# Mutating an antibody against a Rhizopus thioredoxin domain-containing protein

The target is a thioredoxin domain-containing protein from Rhizopus: MGRLYFEIMGVLDNDQLQRFVKDERKLALYFTAPGCGLSAAIRSTIYRLSQEYKDIHFLEVDIEYFSDVLDEYGVRTTPTVVFFQDGERLNAIVGPNPYRIYAENIDTIFI

The starting antibody Fv, with heavy and light chains each numbered sequentially: VH: QVQLQQSGDDLVKPGASVKLSCKASGYTFTKFWIDWIKQRPGQGLEWIGRINAKSGSIYYNEIFKGKATLTVDISSSTAYIQLSSLSSEDSAVYFCARLKQGRAGLAYWGQGTSVTVSS VL: DIQMTQSPASLSASVGETVTITCRTSGDVGGNVAWYQQKQGKSPQLLVYNAKKLADGVPSRFSGSGSVTQYTLKISSLQPEDFGNYYCQHNLNGLWTFGGGTKVEIK

The predicted pose of the binder on its target:
């Protein structure tokens, strides 16, 4: 349901996150940082996307709770959204963006 | 298999316009963007812009705004680029290309169309 | 606008050598980087996408690496058919920019 798409990943360990990446058919990881105003600013946009694209699982990942985010996911800038399909990393969207940028990318990203 | 077949080479006069075509086959045309790339003789690749074949939405490289106009014809699965007010700087090979789905890479390229602007 | 600076502009190497080409971006491109080979008179061919993934049919002597603002194409055990031009390219949120290119010549 919609609750799973916005669960705060701060209570999950790295192994569980990696299992989501490996196992989910279509996944969007929304990387955030505590106190990052830019990350908070796009949260309503991500929620709107999750309602429009119900076959995509959206998970919020707080980078304070996950070591090696840069090494594992190549993410330094927040907000950043990284897409995955069946364990394969796809495109990333770096920085805050309007809804249409995310939607157009989703329309071209997934098979 | 995926093919992008471009129109034949063109010799045009300064100040004229030219419209180049890129006919797609082997996939669902409306599911992908078409990108256009310019390459002047002996020089590198320059991204012109891209068009969404379903919606007609366009992103231009800023330096090509006013020079290039991108369109699509869904019924013929064809993308077009029109180049206006041609000058010698517009003499180049023009490629159309399509993404590898879901990836940051142009996997499918047309053969290129050479445009020569001469007096 | 995210600029992409590719180096070196040219290099010469012998068959069997390993060569490295680098692209640096002026801002974080999130691993949205591709590498292309272009032989004279031909269309570019995709070598690497998403910074590190080999395109279909590309020999394993090619590899891509990097993150954030610095990306590298490595050609191990250079072969005669590897001479030509190489381009990096990024996609930042739907906008594409090519690096200036690297000419690889066989000694």
């Amino acid at each position: 349901m919609g609750r799973l798409y916005f669960e705060i990943m701060g209570v999950l360990d790295n192994d569980q996150l990696q299992r989501f990446v490996k196992d989910e058919r279509k996944l969007a990881l929304y990387f955030t940082a505590p106190g990052c105003g830019l990350s908070a600013a796009i949260r309503s946009t991500i929620y709107r996307l999750s309602q429009e694209y119900k076959d995509i699982h959206f998970l919020e990942v707080d980078i304070e709770y996950f070591s090696d985010v840069l090494d594992e996911y190549g993410v330094r800038t927040t907000p950043t959204v990284v897409f995955f399909q069946d364990g394969e990393r796809l495109n990333a969207i770096v920085g805050p963006n309007p809804y249409r940028i995310y939607a157009e990318n989703i329309d071209t990203i997934f098979i | 298999q995926v093919q992008l077949q471009q129109s034949g080479d063109d010799l045009v006069k300064p100040g004229a316009s030219v419209k180049l075509s890129c006919k797609a086959s082997g996939y669902t045309f409306t599911k992908f963007w078409i990108d256009w790339i310019k390459q002047r003789p002996g020089q590198g690749l320059e991204w012109i812009g891209r068009i969404n074949a379903k919606s007609g939405s366009i992103y231009y490289n800023e330096i090509f705004k006013g020079k290039a106009t991108l369109t699509v014809d869904i019924s013929s699965s064809t993308a077009y680029i029109q180049l206006s007010s041609l000058s010698s700087e517009d003499s180049a090979v023009y490629f159309c290309a399509r993404l590898k789905q879901g990836r940051a890479g142009l996997a499918y390229w047309g053969q290129g169309t050479s445009v020569t602007v001469s007096s | 606008d995210i600029q992409m600076t590719q180096s070196p502009a040219s290099l010469s190497a012998s068959v069997g050598e390993t060569v490295t080409i680098t692209c640096r971006t002026s801002g974080d491109v999130g691993g949205n980087v591709a590498w292309y080979q272009q032989k004279q008179g031909k269309s570019p061919q995709l070598l690497v996408y998403n910074a590190k993934k080999l395109a279909d049919g590309v020999p394993s002597r090619f590899s891509g690496s990097g993150s954030v603002t610095q990306y590298t194409l490595k050609i191990s055990s250079l072969q005669p058919e590897d001479f030509g031009n190489y381009y990096c390219q990024h996609n930042l949120n739907g906008l594409w920019t090519f690096g200036g290119g690297t000419k690889v010549e066989i000694k």

All structures and binding outcomes here are computed predictions, not laboratory measurements.

## Heavy R103I

Is the heavy R103I variant a stronger binder? No, it is predicted to be far weaker. In CDR-H3, the arginine forms a salt bridge with target E88 and rests against L90 on the same strand. Isoleucine is shorter and uncharged, and the variant has no reliable docking position. Losing both reach and charge is a plausible cause.

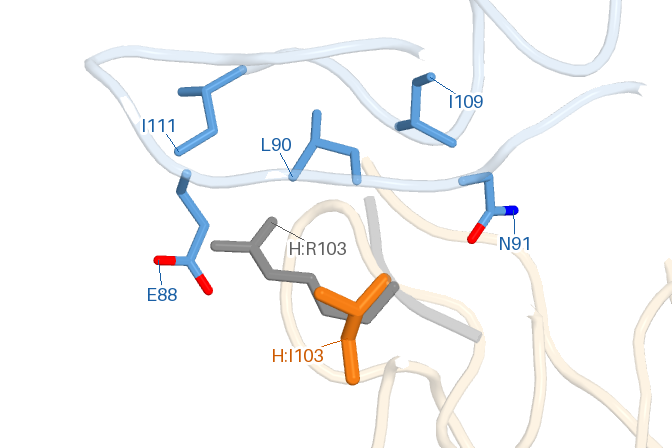
Heavy R103I, with the old side chain in gray, the new one in orange, and target residues including E88 and L90 in blue. The close-ups each come from a single predicted structure, whose polar contacts are dashed; the text counts only contacts that most of the models share.

## Heavy W33H + light N93V

What happens to binding in the heavy W33H + light N93V variant? It likely drops sharply. The CDR-H1 tryptophan lies against target helix residues E104 and T108, while the CDR-L3 asparagine hydrogen-bonds to target N97 and the backbone of V94. Histidine offers less surface, and valine's side chain cannot hydrogen-bond. No convincing complex emerges, and either mutation could be responsible.

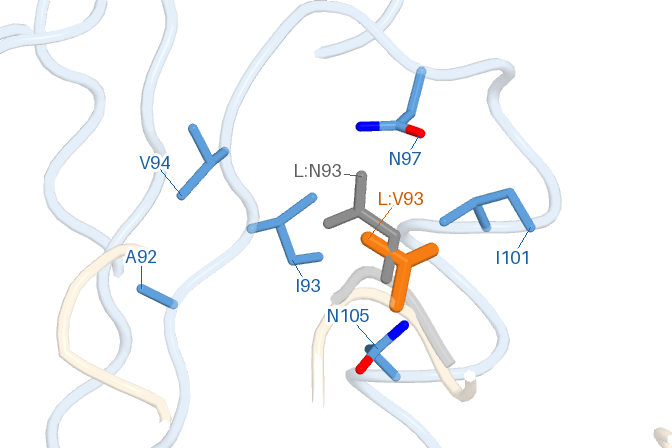
Light N93V, shown with target I93, V94 and N97.

## Light N32V

How does light N32V look for binding? Poor; predicted binding deteriorates greatly. This CDR-L1 asparagine touches target strand residue A92 and hydrogen-bonds to its backbone. With valine, the antibody cannot be placed with confidence, which suggests that this stretch of target backbone needs a polar partner.

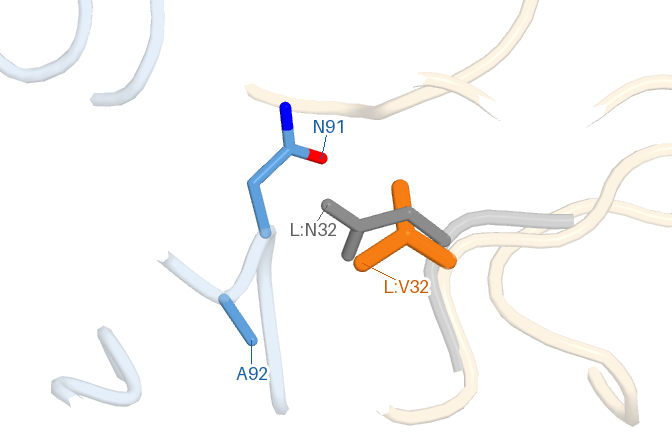
Light N32V, overlaid on the parent's pose beside target N91 and A92.

## Light G30H

Is the light G30H variant a stronger binder? No, it is expected to be much weaker. The glycine, in CDR-L1, uses its backbone to hydrogen-bond to target R89. Histidine has the same backbone groups, yet yields no dependable bound structure. Its ring may crowd a spot where the loop runs close to the target.

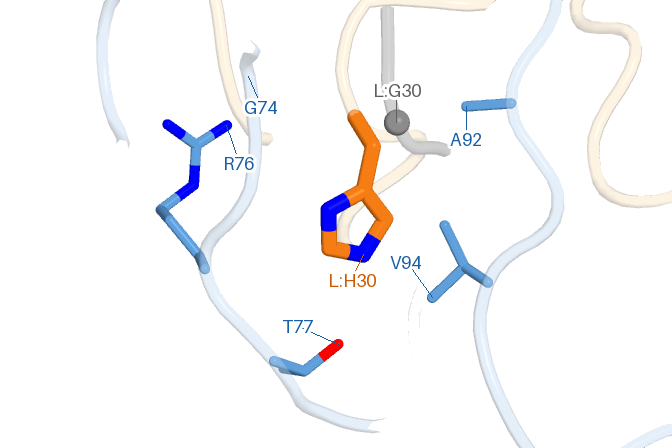
Light G30H among target G74, R76, T77, A92 and V94.

## Heavy Y59G + heavy G102Q

What happens to binding with heavy Y59G + heavy G102Q? It likely falls a long way. The CDR-H2 tyrosine hydrogen-bonds to target helix residues R100 and E104 and leans on I101. Heavy G102, in CDR-H3, only brushes target L90, N91, T108 and I109. The variant's placement is uncertain, perhaps from losing the ring, from adding bulk in CDR-H3, or both.

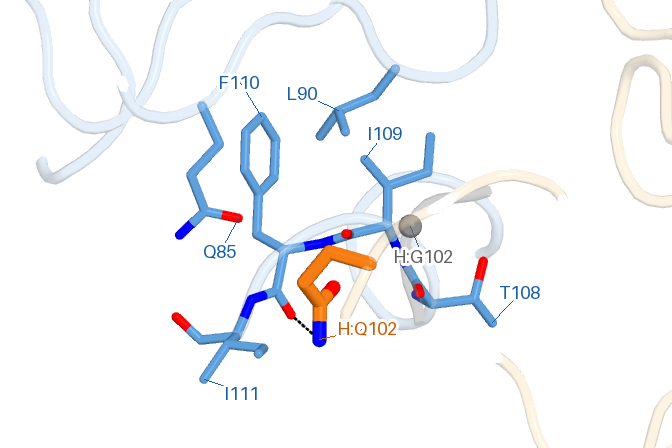
Heavy G102Q with target L90, T108, I109 and F110.

## Light G30A + light G31F

How does light G30A + light G31F look for binding? Promising: predicted binding improves, and this becomes the parent sequence. Light A30 keeps the backbone hydrogen bond to target R89. Light G31 had no lasting contact, whereas phenylalanine settles against target Y73, G74 and R89.

Elsewhere, heavy F32 gains contact with target I111, while heavy W33 leaves target E104 and heavy Q101 loses its bond to the target's F110 backbone. The new aromatic packing is an appealing explanation, though alanine might also stiffen CDR-L1, and the trial does not separate the two.

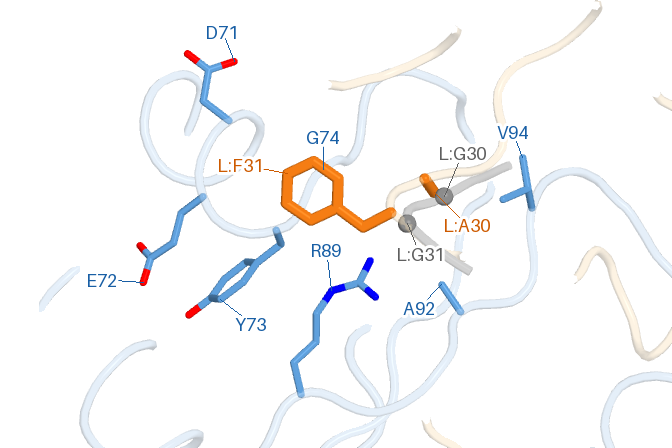
Light G30A + light G31F with target Y73, G74, R89 and A92.

## Heavy R103I on the new parent

Is the heavy R103I variant a stronger binder in this background? No, it is again predicted to be weaker. The salt bridge to target E88 disappears, and isoleucine merely grazes target L90. Hydrogen bonds from heavy Y59 to target E104 and from light D28 to the target's T77 backbone also go, so the effect seems to spread beyond CDR-H3.

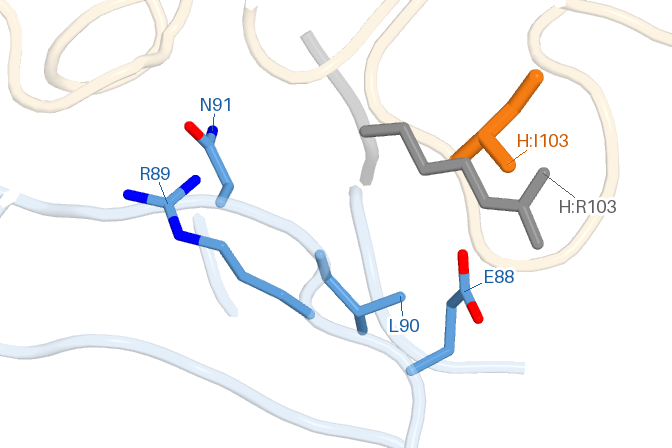
Heavy R103I beside target E88, R89, L90 and N91.

## Heavy W33F

What happens to binding in the heavy W33F variant? It likely goes down. Phenylalanine still sits against target T108, as tryptophan does, but heavy Y59 no longer packs against target E104. The larger ring may help seat the heavy chain on this helix, although the local contacts show little difference.

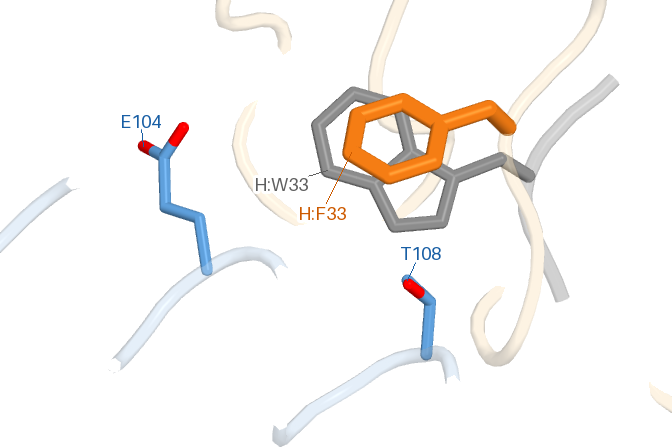
Heavy W33F next to target E104 and T108.

## Light A30L

How does light A30L look for binding? Poor; modelled binding deteriorates severely. Alanine bonds to target R89 through its backbone, while leucine leaves no trustworthy complex. Histidine fared similarly here, so the position probably has room for only a very small side chain.

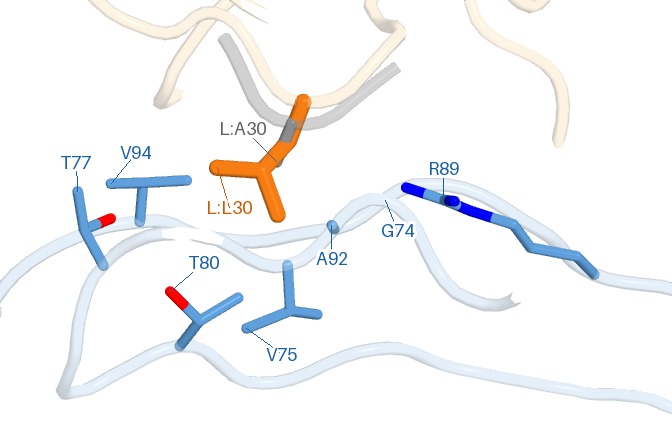
Light A30L with target G74, V75, T80, R89 and A92.

## Light A30D + light F31I

Is the light A30D + light F31I variant a stronger binder? No, it is predicted to be far weaker, with no well-defined binding mode. Aspartate puts a charge in the apparently tight spot by target R89. Isoleucine replaces the flat ring lying on target Y73, G74 and R89 with a branched side chain. Either could spoil the fit.

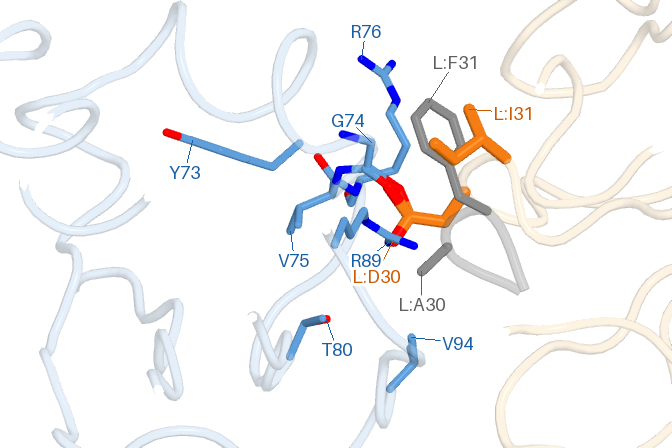
Light A30D + light F31I with target Y73, G74, V75 and R89.

## Heavy W33N + light A30L

What happens to binding with heavy W33N + light A30L? It likely plunges. Asparagine removes the ring that covers target T108, leucine enlarges the residue bonded to target R89, and the complex cannot be modelled reliably. Light A30L is very damaging alone, so this says little about heavy W33N.

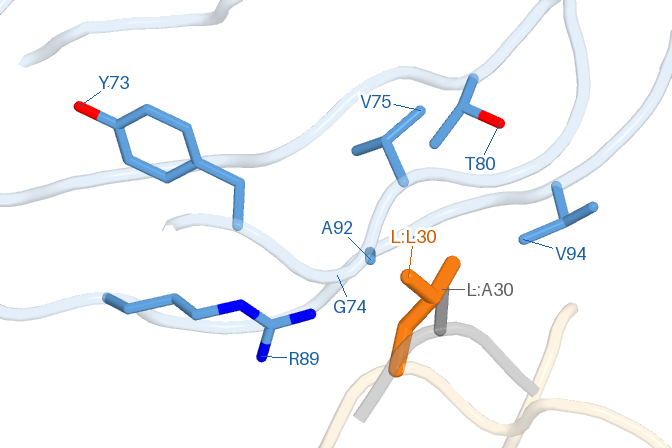
Light A30L near target Y73, V75, T80 and R89.

## Heavy W33Y + light W96H

How does heavy W33Y + light W96H look for binding? Poor; predicted binding is much worse. Tyrosine keeps the contact with target T108 and adds a hydrogen bond to target E104. At light position 96, in CDR-L3, neither side chain steadily touches the target.

Heavy Q101 picks up a bond to target F110 and heavy R103 engages target L90 and N91, while heavy F32 and Y59 lose packing on target I111 and E104, respectively. These mixed changes do not explain so large a decline.

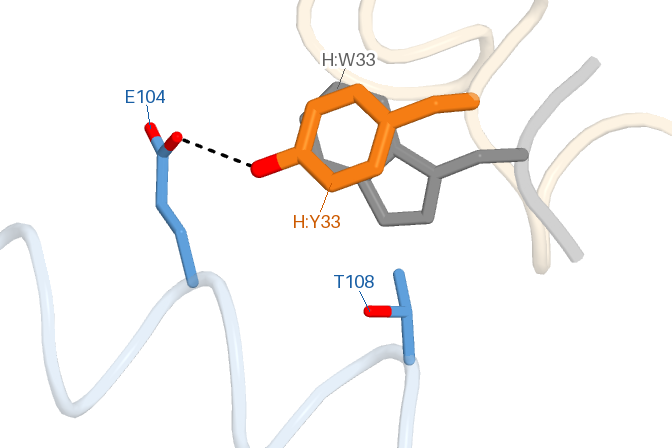
Heavy W33Y beside target E104 and T108.

## Light L92A

Is the light L92A variant a stronger binder? No, it is predicted to bind about as well, and the parent sequence stays. The CDR-L3 leucine touches target strand residue V94, and alanine gives up that contact. This bit of hydrophobic packing apparently contributes little.

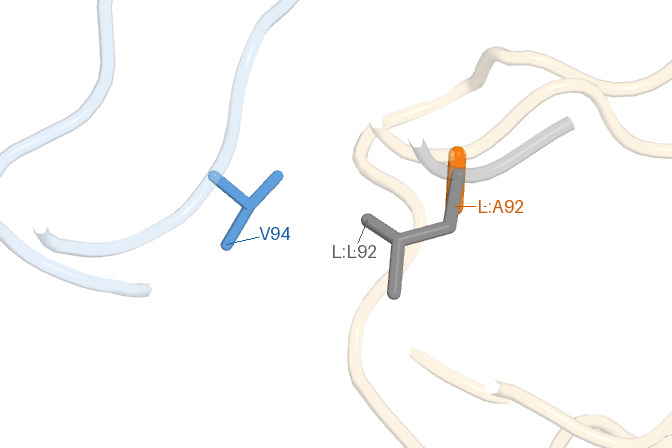
Light L92A and target V94.

## Heavy G102L + light N93I

What happens to binding with heavy G102L + light N93I? It likely goes down steeply. In the parent, heavy G102 makes backbone-to-backbone hydrogen bonds with target N91 and I109, while light N93 touches target I93 and bonds to N97. The variant has no clear docking position. Leucine may obstruct the close backbone approach and isoleucine lacks asparagine's amide, but their effects cannot be separated.

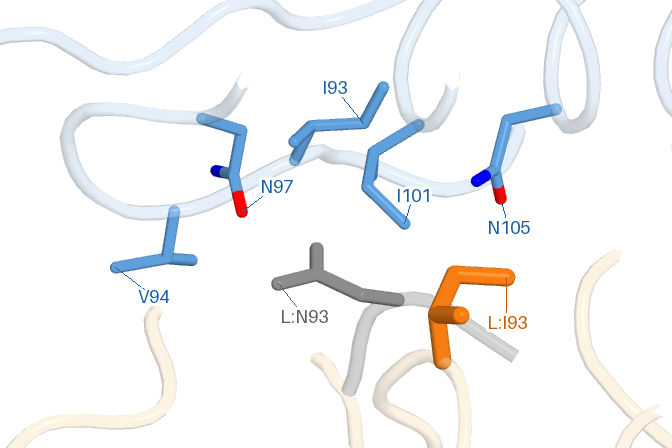
Light N93I, overlaid on the parent's pose with target I93, V94, N97 and I101.

## Light N32S + light N93L

How does light N32S + light N93L look for binding? Poor; computed binding deteriorates. Light N32 packs against and hydrogen-bonds to target N91 and A92, whereas the shorter serine hardly reaches A92. Leucine gives up the bond to target N97 and only skims I93, N97 and I101. Heavy F32 and Y59 lose packing too. The missing amides are a reasonable explanation, though neither is tested alone here.

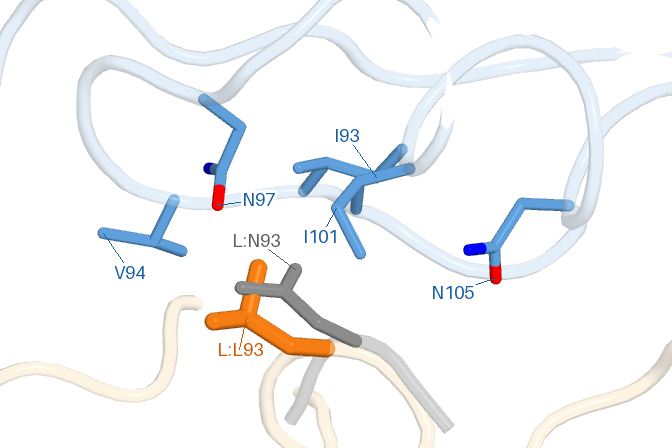
Light N93L near target I93, N97 and I101.

## Light F31Y

Is the light F31Y variant a stronger binder? No, it is predicted to be weaker. Tyrosine stays on target Y73 and G74 and adds a hydrogen bond to the target's D71 backbone, but loses phenylalanine's packing against target R89. Accommodating the hydroxyl may shift the ring, at a cost the new bond does not repay.

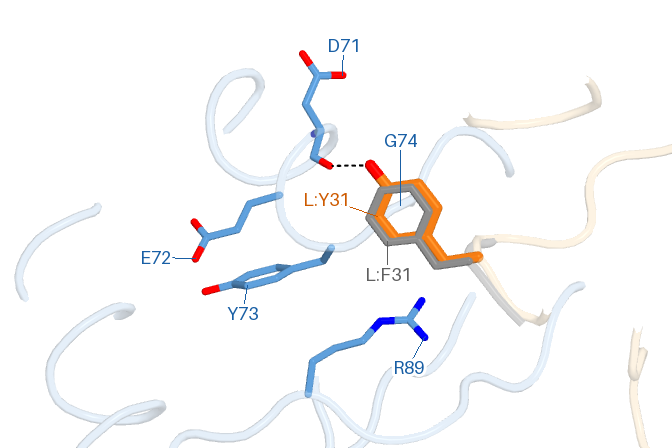
Light F31Y with target D71, Y73, G74 and R89.

## Heavy Y59I + light D28S

What happens to binding with heavy Y59I + light D28S? It likely declines. The tyrosine touches and hydrogen-bonds to target E104, while isoleucine makes no stable contact. The CDR-L1 aspartate bonds to both the side chain and backbone of target loop residue T77, which serine only brushes. Heavy Q101 and R103 gain contacts, and heavy F32 loses target I111. Both replacements may simply be too short.

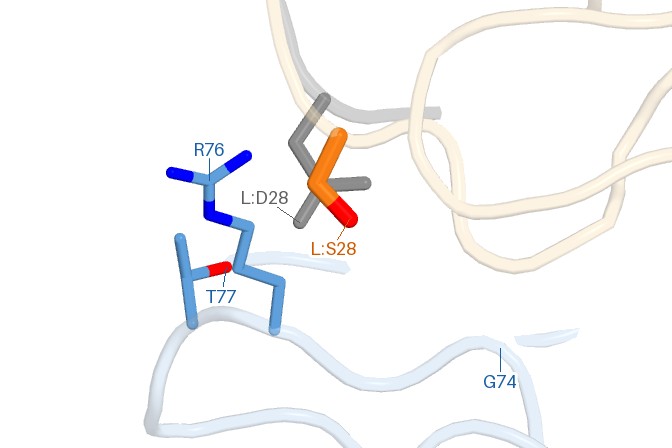
Light D28S beside target G74, R76 and T77.

## Light W96A

How does light W96A look for binding? Promising: predicted binding improves, and the mutation is kept. Neither tryptophan nor alanine holds a contact with the target, so the effect is presumably indirect.

Heavy Y59 shifts its packing from target E104 to I101, and heavy F32 leaves target I111. Heavy R103 trades its salt bridge with target E88 for packing on L90 and a hydrogen bond from its own backbone to target N91. Removing a bulky CDR-L3 residue may let the neighboring loops settle differently. Similar shifts accompany the far poorer heavy W33Y + light W96H variant, however, so these contacts alone do not explain the gain.

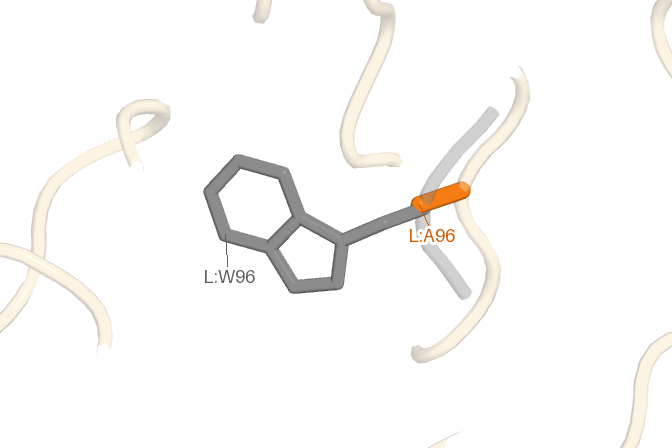
Light W96A, with no target residue near enough to draw.

## The resulting design

The best design carries light G30A + light G31F + light W96A and is predicted to bind far better than the start, with a confidently modelled interface.

Its sequence is: VH: QVQLQQSGDDLVKPGASVKLSCKASGYTFTKFWIDWIKQRPGQGLEWIGRINAKSGSIYYNEIFKGKATLTVDISSSTAYIQLSSLSSEDSAVYFCARLKQGRAGLAYWGQGTSVTVSS VL: DIQMTQSPASLSASVGETVTITCRTSGDVAFNVAWYQQKQGKSPQLLVYNAKKLADGVPSRFSGSGSVTQYTLKISSLQPEDFGNYYCQHNLNGLATFGGGTKVEIK

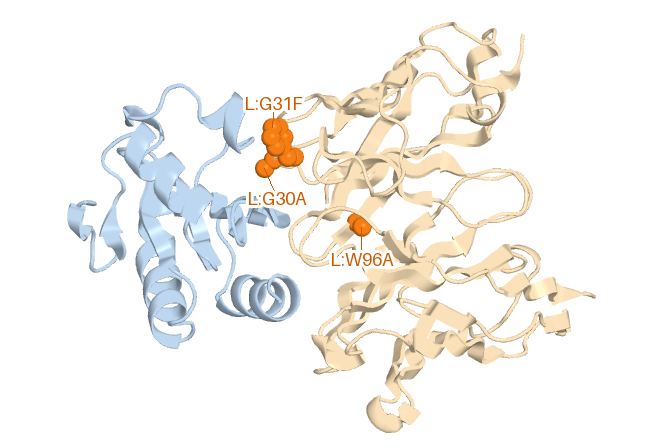
The whole complex, with the target in pale blue, the antibody in pale orange, and light A30, F31 and A96 as orange spheres.

## What this target wants from a binder

The predictions favor a close fit between CDR-L1 and the target. That means a tiny residue at light 30, whose backbone bonds to target R89, and phenylalanine at light 31 against target Y73, G74 and R89. Around them, polar side chains meet the target's backbone: light D28 at T77, light N32 at A92, light N50 at R89 and light N93 at V94. Light framework residues S67 and V68 also touch target L70 in the final model, though their importance is untested.

On the heavy chain, the models prefer large aromatics along the target helix, with W33 at target E104 and T108 and Y59 at target I101 and E104. In CDR-H3, the backbones of G102, R103 and A104 bond to target N91, while Q101 reaches target I109 through I111. Arginine is favored over isoleucine at heavy 103, even though the best design lacks its salt bridge. Support for heavy Y59 and G102 and for light D28 and N93 comes only from paired mutations.

The predictions argue against bulk at light 30, a hydroxyl on the light 31 ring, hydrophobic replacements for light N32 and N93, and smaller residues at heavy 33. They tolerate trimming light L92, and they favor alanine over tryptophan at light 96, a position that matters without steadily touching the target.